The site on the target, an integron-associated effector binding domain from Erysipelothrix, posed a mixed chemical problem: its aromatic side chains lay among acidic residues and polar loops. The starting binder had two helices and 64 residues. All structures and effects on binding were computed, not measured.

Target sequence: MLKVVELENEVVHHSLKLIGTRYTEVDQENGMYQNQWKTWFEGDLFEDVMKESAPHYASPIGLVAEDDAYWIGQIFRSDAPVPASYDSYPLPNGVLVNVFIEGSTQNGELFETPLVDFAWDHLKQANVIEAERQPKVILERYEYFDPSQEKTIMIIGFVI

Starting binder: SAIDVMEARIDMSKYYIKQLKKKLKEADGDEKEEILKKLKEAKEALEKFEKQLKEMEEKEKKAQ

Folding the sequences together gives this model.
């Protein structure tokens, strides 16, 4: 079953940005961006976006921006160059609270469960955030998925 | 959908394998041997997921 195994904080002060592509509701199918994720994997875009710099996290990133647009790409330091085919989204200043969630690789629970809600509810229960608080930005990180292991980690980040 | 979820698992598995192949290019000795073992295991797990996806797609086609 899903379990929060670690919390980690990182201060953002003009220090991080996403480099990738912005999507909106017109791009969705069934309320999801699955076709856009497929394009990124099949087109090797996660490799291409890091051709000029190493990413800050070694991970494909899904990001819900302040304006509710959805971004796919990778996270870089703010001084990284932006390759011509991509756009960037600077992360707002604040504290990035990373919620490490352990789950099964074998049953799909890490992708079927609304992990954002699971993670946010955990932060409220643990008194890390006030009940009425809203995140500025939400990040989904997938850097530890090893399909040969019974369990792995997915990370939900909130800038608050 | 269950098919979308399985496709996501397959895509993430392929990405992990690709990262292992990159690390393999720079590895030597015991590290190289460990990466080769992980690659074999990950490829076997991916084949299982791909077989499961085919079965899901067959079931959905018959339900149409």
């Amino acid at each position: 079953m899903l379990k929060v195994v670690e919390l980690e904080n990182e201060v953002v002060h003009h220090s991080l940005k996403l480099i990738g592509t912005r999507y909106t509701e017109v791009d969705q199918e069934n309320g999801m961006y699955q076709n856009q994720w497929k394009t990124w994997f099949e087109g090797d875009l996660f490799e291409d976006v890091m051709k000029e710099s190493a990413p800050h996290y070694a991970s494909p990133i899904g990001l819900v921006a302040e304006d509710d647009a959805y971004w796919i790409g990778q996270i870089f330091r703010s001084d990284a160059p932006v390759p011509a085919s991509y756009d960037s989204y600077p992360l707002p200043n604040g504290v990035l609270v990373n919620v490490f969630i352990e789950g099964s690789t074998q049953n799909g629970e890490l992708f079927e469960t609304p992990l954002v809600d699971f993670a946010w509810d955990h932060l409220k229960q643990a008194n890390v955030i006030e009940a009425e608080r809203q995140p500025k930005v939400i990040l989904e990180r997938y850097e530890y998925f090893d399909p040969s292991q019974e369990k792995t980690i997915m990370i939900i980040g909130f800038v608050i | 959908s269950a098919i979308d979820v399985m496709e996501a698992r397959i895509d993430m598995s392929k990405y992990y394998i690709k990262q292992l192949k990159k690390k393999l290019k720079e590895a030597d000795g015991d590290e190289k041997e460990e990466i080769l073992k992980k690659l074999k295991e990950a490829k076997e797990a991916l084949e299982k997921f791909e077989k499961q996806l085919k079965e899901m797609e067959e079931k959905e086609k018959k339900a149409q």

Helix 1 of the binder ran past target Phe41, Phe111 and Phe145, while helix 2 met target Gln106 and Pro147. Each candidate was made from, and compared with, the best design so far, called the parent.

The predicted consequence of p.Ser13Lys with p.Lys38Gln was greatly weakened binding. No reliable complex was obtained. Binder Ser13 had rested against target Pro147, where a long, charged lysine may have fitted poorly; binder Lys38 had made no consistent contact.

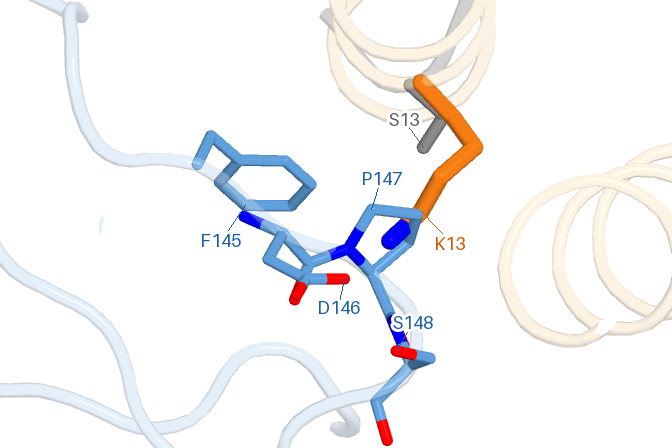
p.Ser13Lys, overlaid on the parent's pose near target Phe145 and Pro147, with the old side chain gray, the new one orange and target residues blue. In every panel, a dashed line is a polar contact in that particular model; the text counts only contacts that most of the models share.

The modelled outcome of p.Met6Phe with p.Asp11Ala was a gain in binding, and both were carried forward. Ala11, like the aspartate, lay against target Phe41, while position 6 stayed clear of the target. Removing a carboxylate from an aromatic face may have helped, although neither mutation was tested alone.

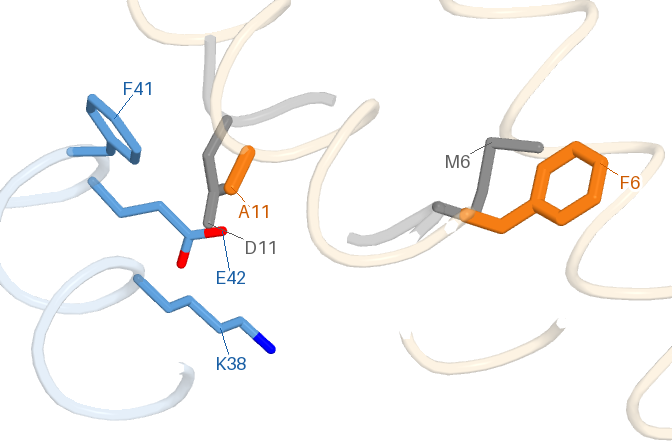
p.Asp11Ala and p.Met6Phe, with target Lys38, Phe41 and Glu42.

For p.Asp4Phe, p.Lys22Tyr, p.Lys23Leu and p.Ala42Leu together, the computed verdict was a severely impaired binder. Binder Asp4 had touched target Gln34, the lysines had grazed target Glu47 and Tyr144, and Ala42 had adjoined target Pro147. The model could not place the candidate with confidence, leaving the cause unresolved.

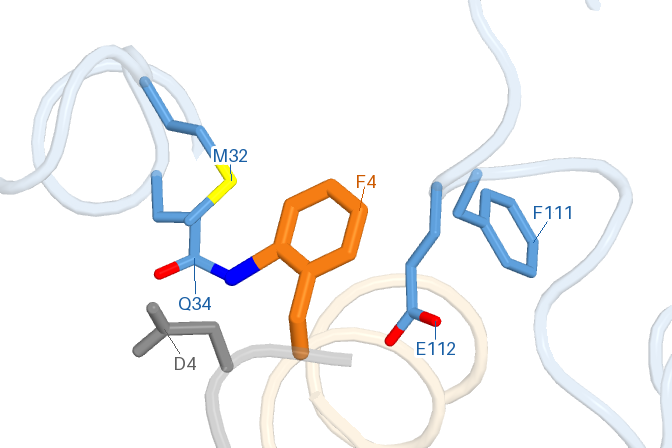
p.Asp4Phe, with target Met32, Gln34 and Phe111.

Combining p.Ala11Asp, p.Asp30Lys, p.Glu41Lys and p.Met56Leu weakened predicted binding. Binder Lys41 leaned on target Ser148, and positions 30 and 56 remained outside the interface. The carboxylate returned to target Phe41, a plausible cost, and binder Tyr16 lost its packing against target Tyr144 and Phe145.

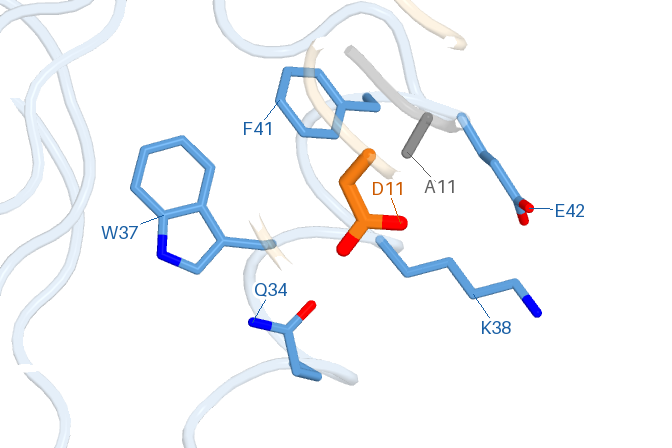
p.Ala11Asp, with target Lys38, Phe41 and Glu42.

The outcome of p.Asp4Ser, p.Lys18Ile, p.Lys23Met and p.Phe49Met was a predicted loss of binding. Binder Lys18 had hydrogen-bonded to the target backbone at Phe41 and Gly43 and paired with target Glu47; isoleucine could do neither, which probably mattered. Ser4 only brushed target Gln34, Met23 made no contact, and Met49 stayed on target Pro147.

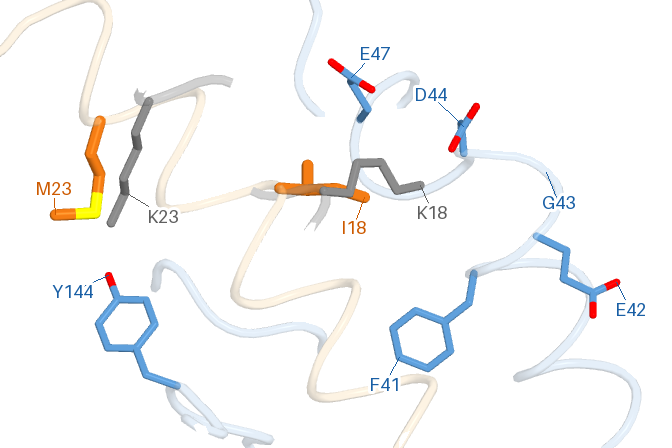
p.Lys18Ile and p.Lys23Met, with target Phe41, Gly43, Glu47 and Tyr144.

The candidate carrying p.Lys18Val and p.Gln19Asn was modelled as a much poorer binder. Both shorter side chains lost touch with the target, including the salt bridge and hydrogen bond to its Glu47, and the binder adopted a different pose. Long polar side chains thus appeared to help position helix 1.

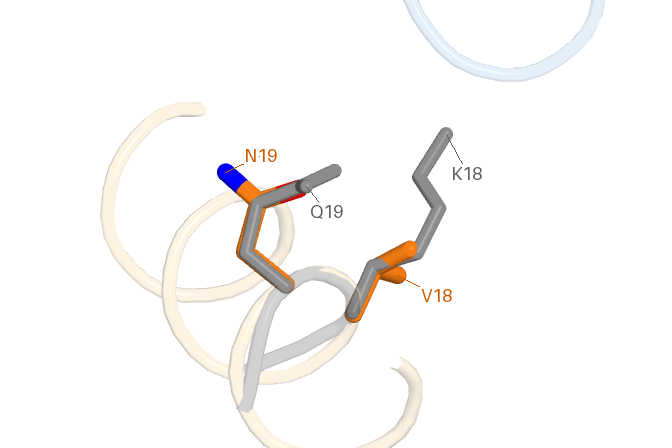
p.Lys18Val and p.Gln19Asn, with the old binder overlaid on the new pose and no target residue near enough to draw.

The consequence of p.Val5Thr was stronger predicted binding, and this candidate became the parent. Threonine packed against target Phe111 and Glu112 just as valine had, so the contacts did not explain the gain. A similar shape bearing a hydroxyl may have suited this partly polar spot.

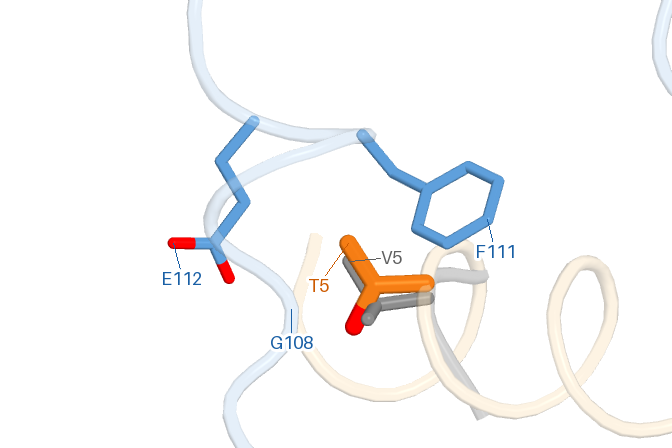
p.Val5Thr, with target Gly108, Phe111 and Glu112.

Together, p.Met12Glu, p.Gln19Thr, p.Leu46Met and p.Phe49Leu produced a large computed loss of binding. No dependable pose emerged. Binder Met12 had nestled among target Phe41, Phe111, Tyr142, Phe145 and Met154, where burying a charge would probably be costly. The other positions, near target Glu47, Gln106 and Pro147, could also have contributed.

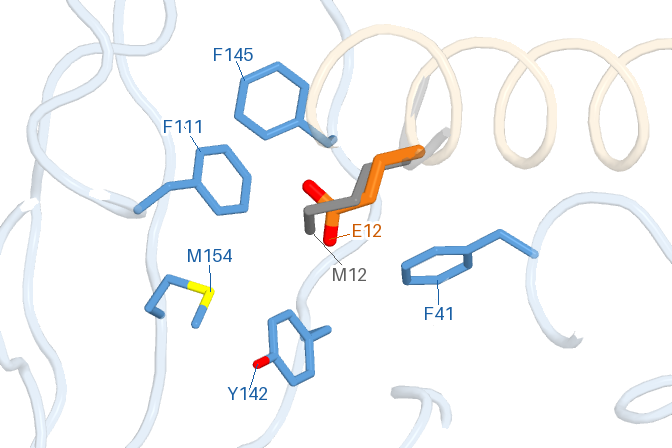
p.Met12Glu, with target Phe41, Phe111, Tyr142, Phe145 and Met154.

For p.Thr5Phe, the predicted verdict was an impaired binder. The ring kept contact with target Phe111 but left Glu112 for the Gln106–Gly108 loop, and binder Arg9 and Met12 each lost some packing. The extra bulk apparently disturbed its neighbors.

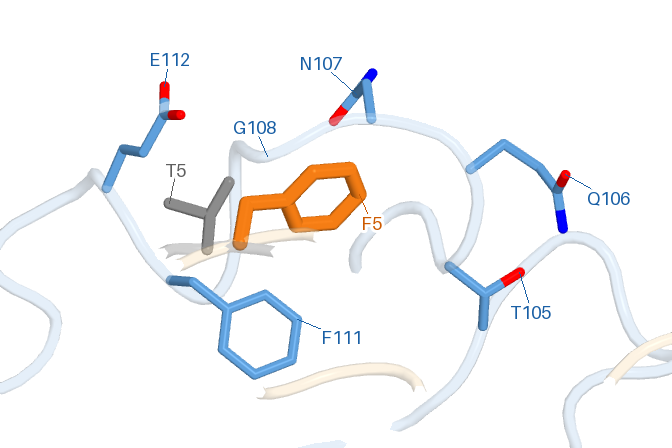
p.Thr5Phe, with the target's Thr105–Gly108 loop, Phe111 and Glu112.

Pairing p.Arg9Leu with p.Leu39Ile strengthened modelled binding, and both were retained. Leu9 gave up arginine's hydrogen bond to the backbone of target Gln106 but still packed against target Phe111 and Phe145, while binder Phe6 came into contact with target Asn107. Position 39 lay outside the interface, so an uncharged side chain against the rings was the likelier explanation.

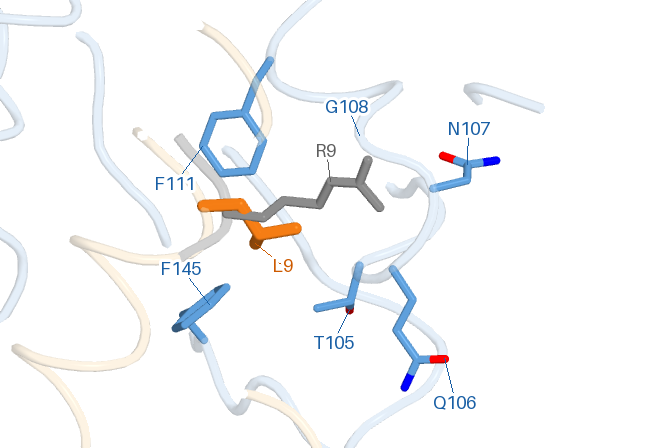
p.Arg9Leu, with target Gln106, Phe111 and Phe145.

The outcome of p.Asp4Asn, p.Thr5Ser, p.Met12Trp and p.Tyr15Ile was a steep loss of predicted binding. The pose shifted, with Asn4 meeting target Met32 and Ser5 scarcely reaching target Phe111. Trp12 gained target Pro60 but lost Phe41 and Phe111, and Ile15 lacked tyrosine's contacts with target Phe46 and Pro60. A rigid indole may have fitted the aromatic cluster less well than flexible methionine.

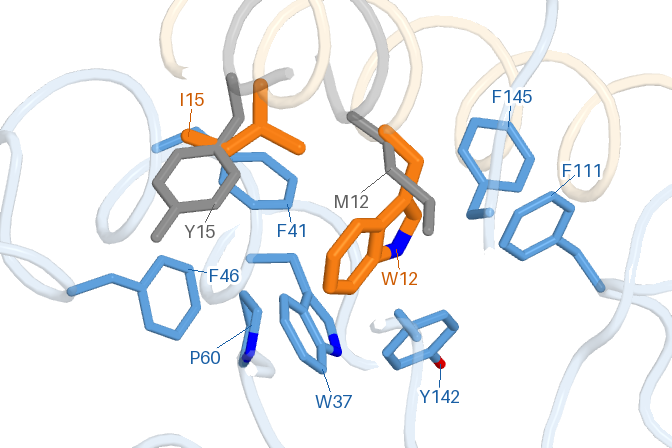
p.Met12Trp and p.Tyr15Ile, with target Phe41, Phe46, Pro60, Phe111, Tyr142 and Phe145.

The candidate with p.Ala8Leu, p.Ser13Val, p.Asp28Asn and p.Lys61Arg was computed to be an improved binder and became the parent. Where alanine had only skimmed target Gln34, Leu8 packed against target Gln34, Trp37, Lys38, Phe41 and Phe111. Val13 added target Phe145 to the existing Pro147 contact, and binder Thr5 and Glu7 formed polar links to target Glu112 and Lys38, respectively. Positions 28 and 61 made no contact, suggesting that fuller nonpolar packing drove the gain.

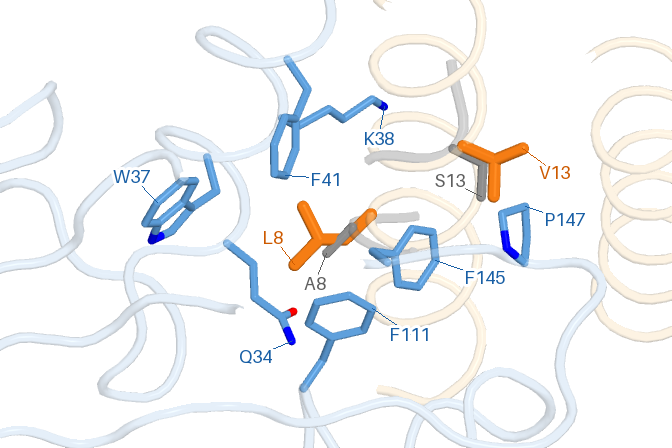
p.Ala8Leu and p.Ser13Val, with target Trp37, Phe41, Phe111, Phe145 and Pro147.

The predicted consequence of p.Leu8Ala with p.Ala11Asp was sharply weakened binding. Ala8 retained only glancing contact with target Gln34 and Phe111. Asp11 formed a salt bridge with target Lys38, but binder Glu7 lost its own, and both Asp11 and Met12 lacked the parent's packing on target Phe41. The new ion pair apparently could not replace the nonpolar contacts.

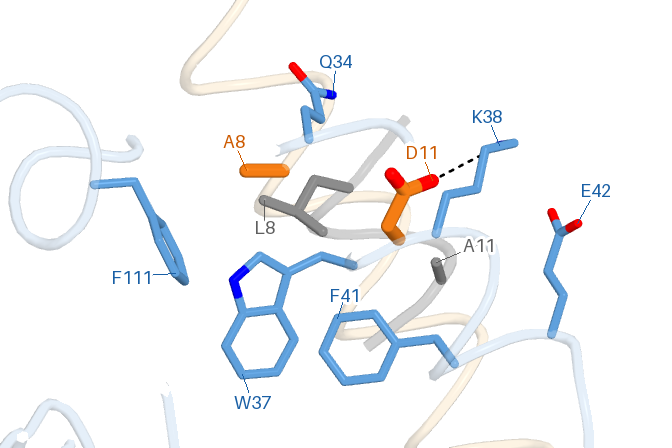
p.Leu8Ala and p.Ala11Asp, with target Trp37, Lys38, Phe41 and Phe111.

With p.Lys54Ala there was no real change in modelled binding, and the parent was kept. Neither side chain engaged the target. Binder Lys22 lost its salt bridge to target Glu47, suggesting that this pairing was dispensable.

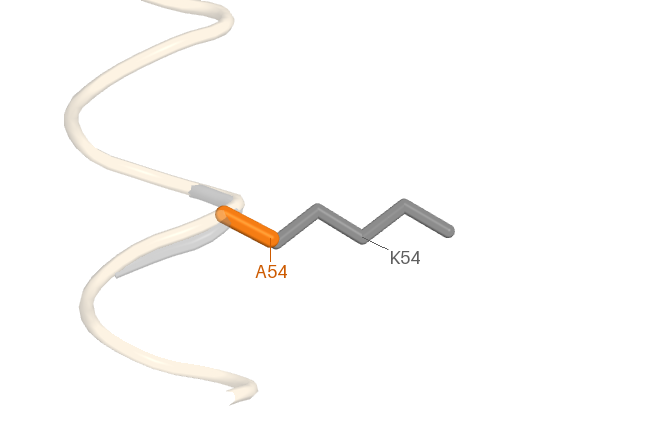
p.Lys54Ala, with no target residue near enough to draw.

For p.Asp4Pro, the computed verdict was an equivalent binder, and the mutation was not adopted. Both residues made only marginal contact with target Gln34, and proline is often tolerated near the start of a helix.

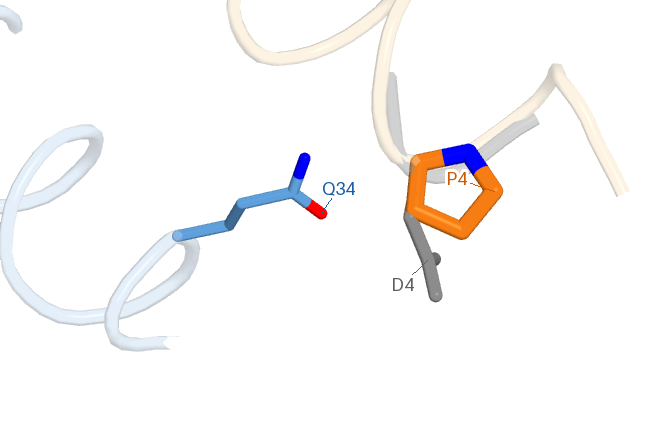
p.Asp4Pro, with target Gln34.

Introducing p.Phe6Tyr with p.Tyr16Phe weakened predicted binding. Tyr6 traded contact with target Asn107 for a hydrogen bond to the backbone of target Gln106. Phe16 stayed on target Phe145 and Pro147 but lost Asp146, and binder Leu8 slipped off target Phe111. The lost packing may have outweighed the new bond.

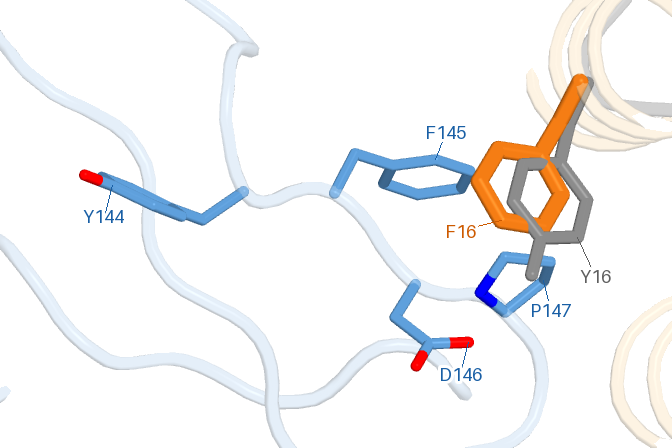
p.Tyr16Phe, with target Phe145, Asp146 and Pro147.

The best design carried p.Val5Thr, p.Met6Phe, p.Ala8Leu, p.Arg9Leu, p.Asp11Ala, p.Ser13Val, p.Asp28Asn, p.Leu39Ile and p.Lys61Arg. Its interface was modelled with confidence, and its predicted binding far exceeded that of the starting binder.

Final binder: SAIDTFELLIAMVKYYIKQLKKKLKEANGDEKEEILKKIKEAKEALEKFEKQLKEMEEKERKAQ

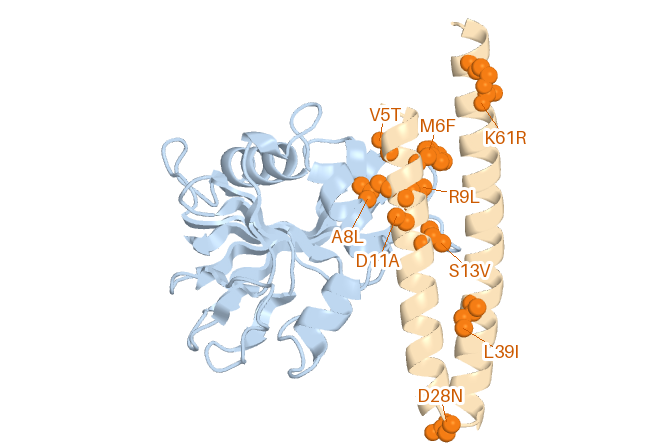
The final complex, with the target pale blue, the binder pale orange and side chains differing from the start as orange spheres.

Overall, the predictions favored a nonpolar face on binder helix 1 against target Trp37, Phe41, Phe111, Tyr142 and Phe145: leucine at 8 and 9, alanine at 11, methionine at 12 and valine at 13, flanked by tyrosines at 15 and 16. At the edges they favored a compact threonine at 5 beside target Glu112, and the long, polar Lys18 and Gln19 facing the acidic patch around target Glu47. They disfavored bulk at binder position 5 and, in candidates with several mutations, charge at 11, 12 or 13, tryptophan at 12, and shortened side chains at 8, 15, 18 or 19.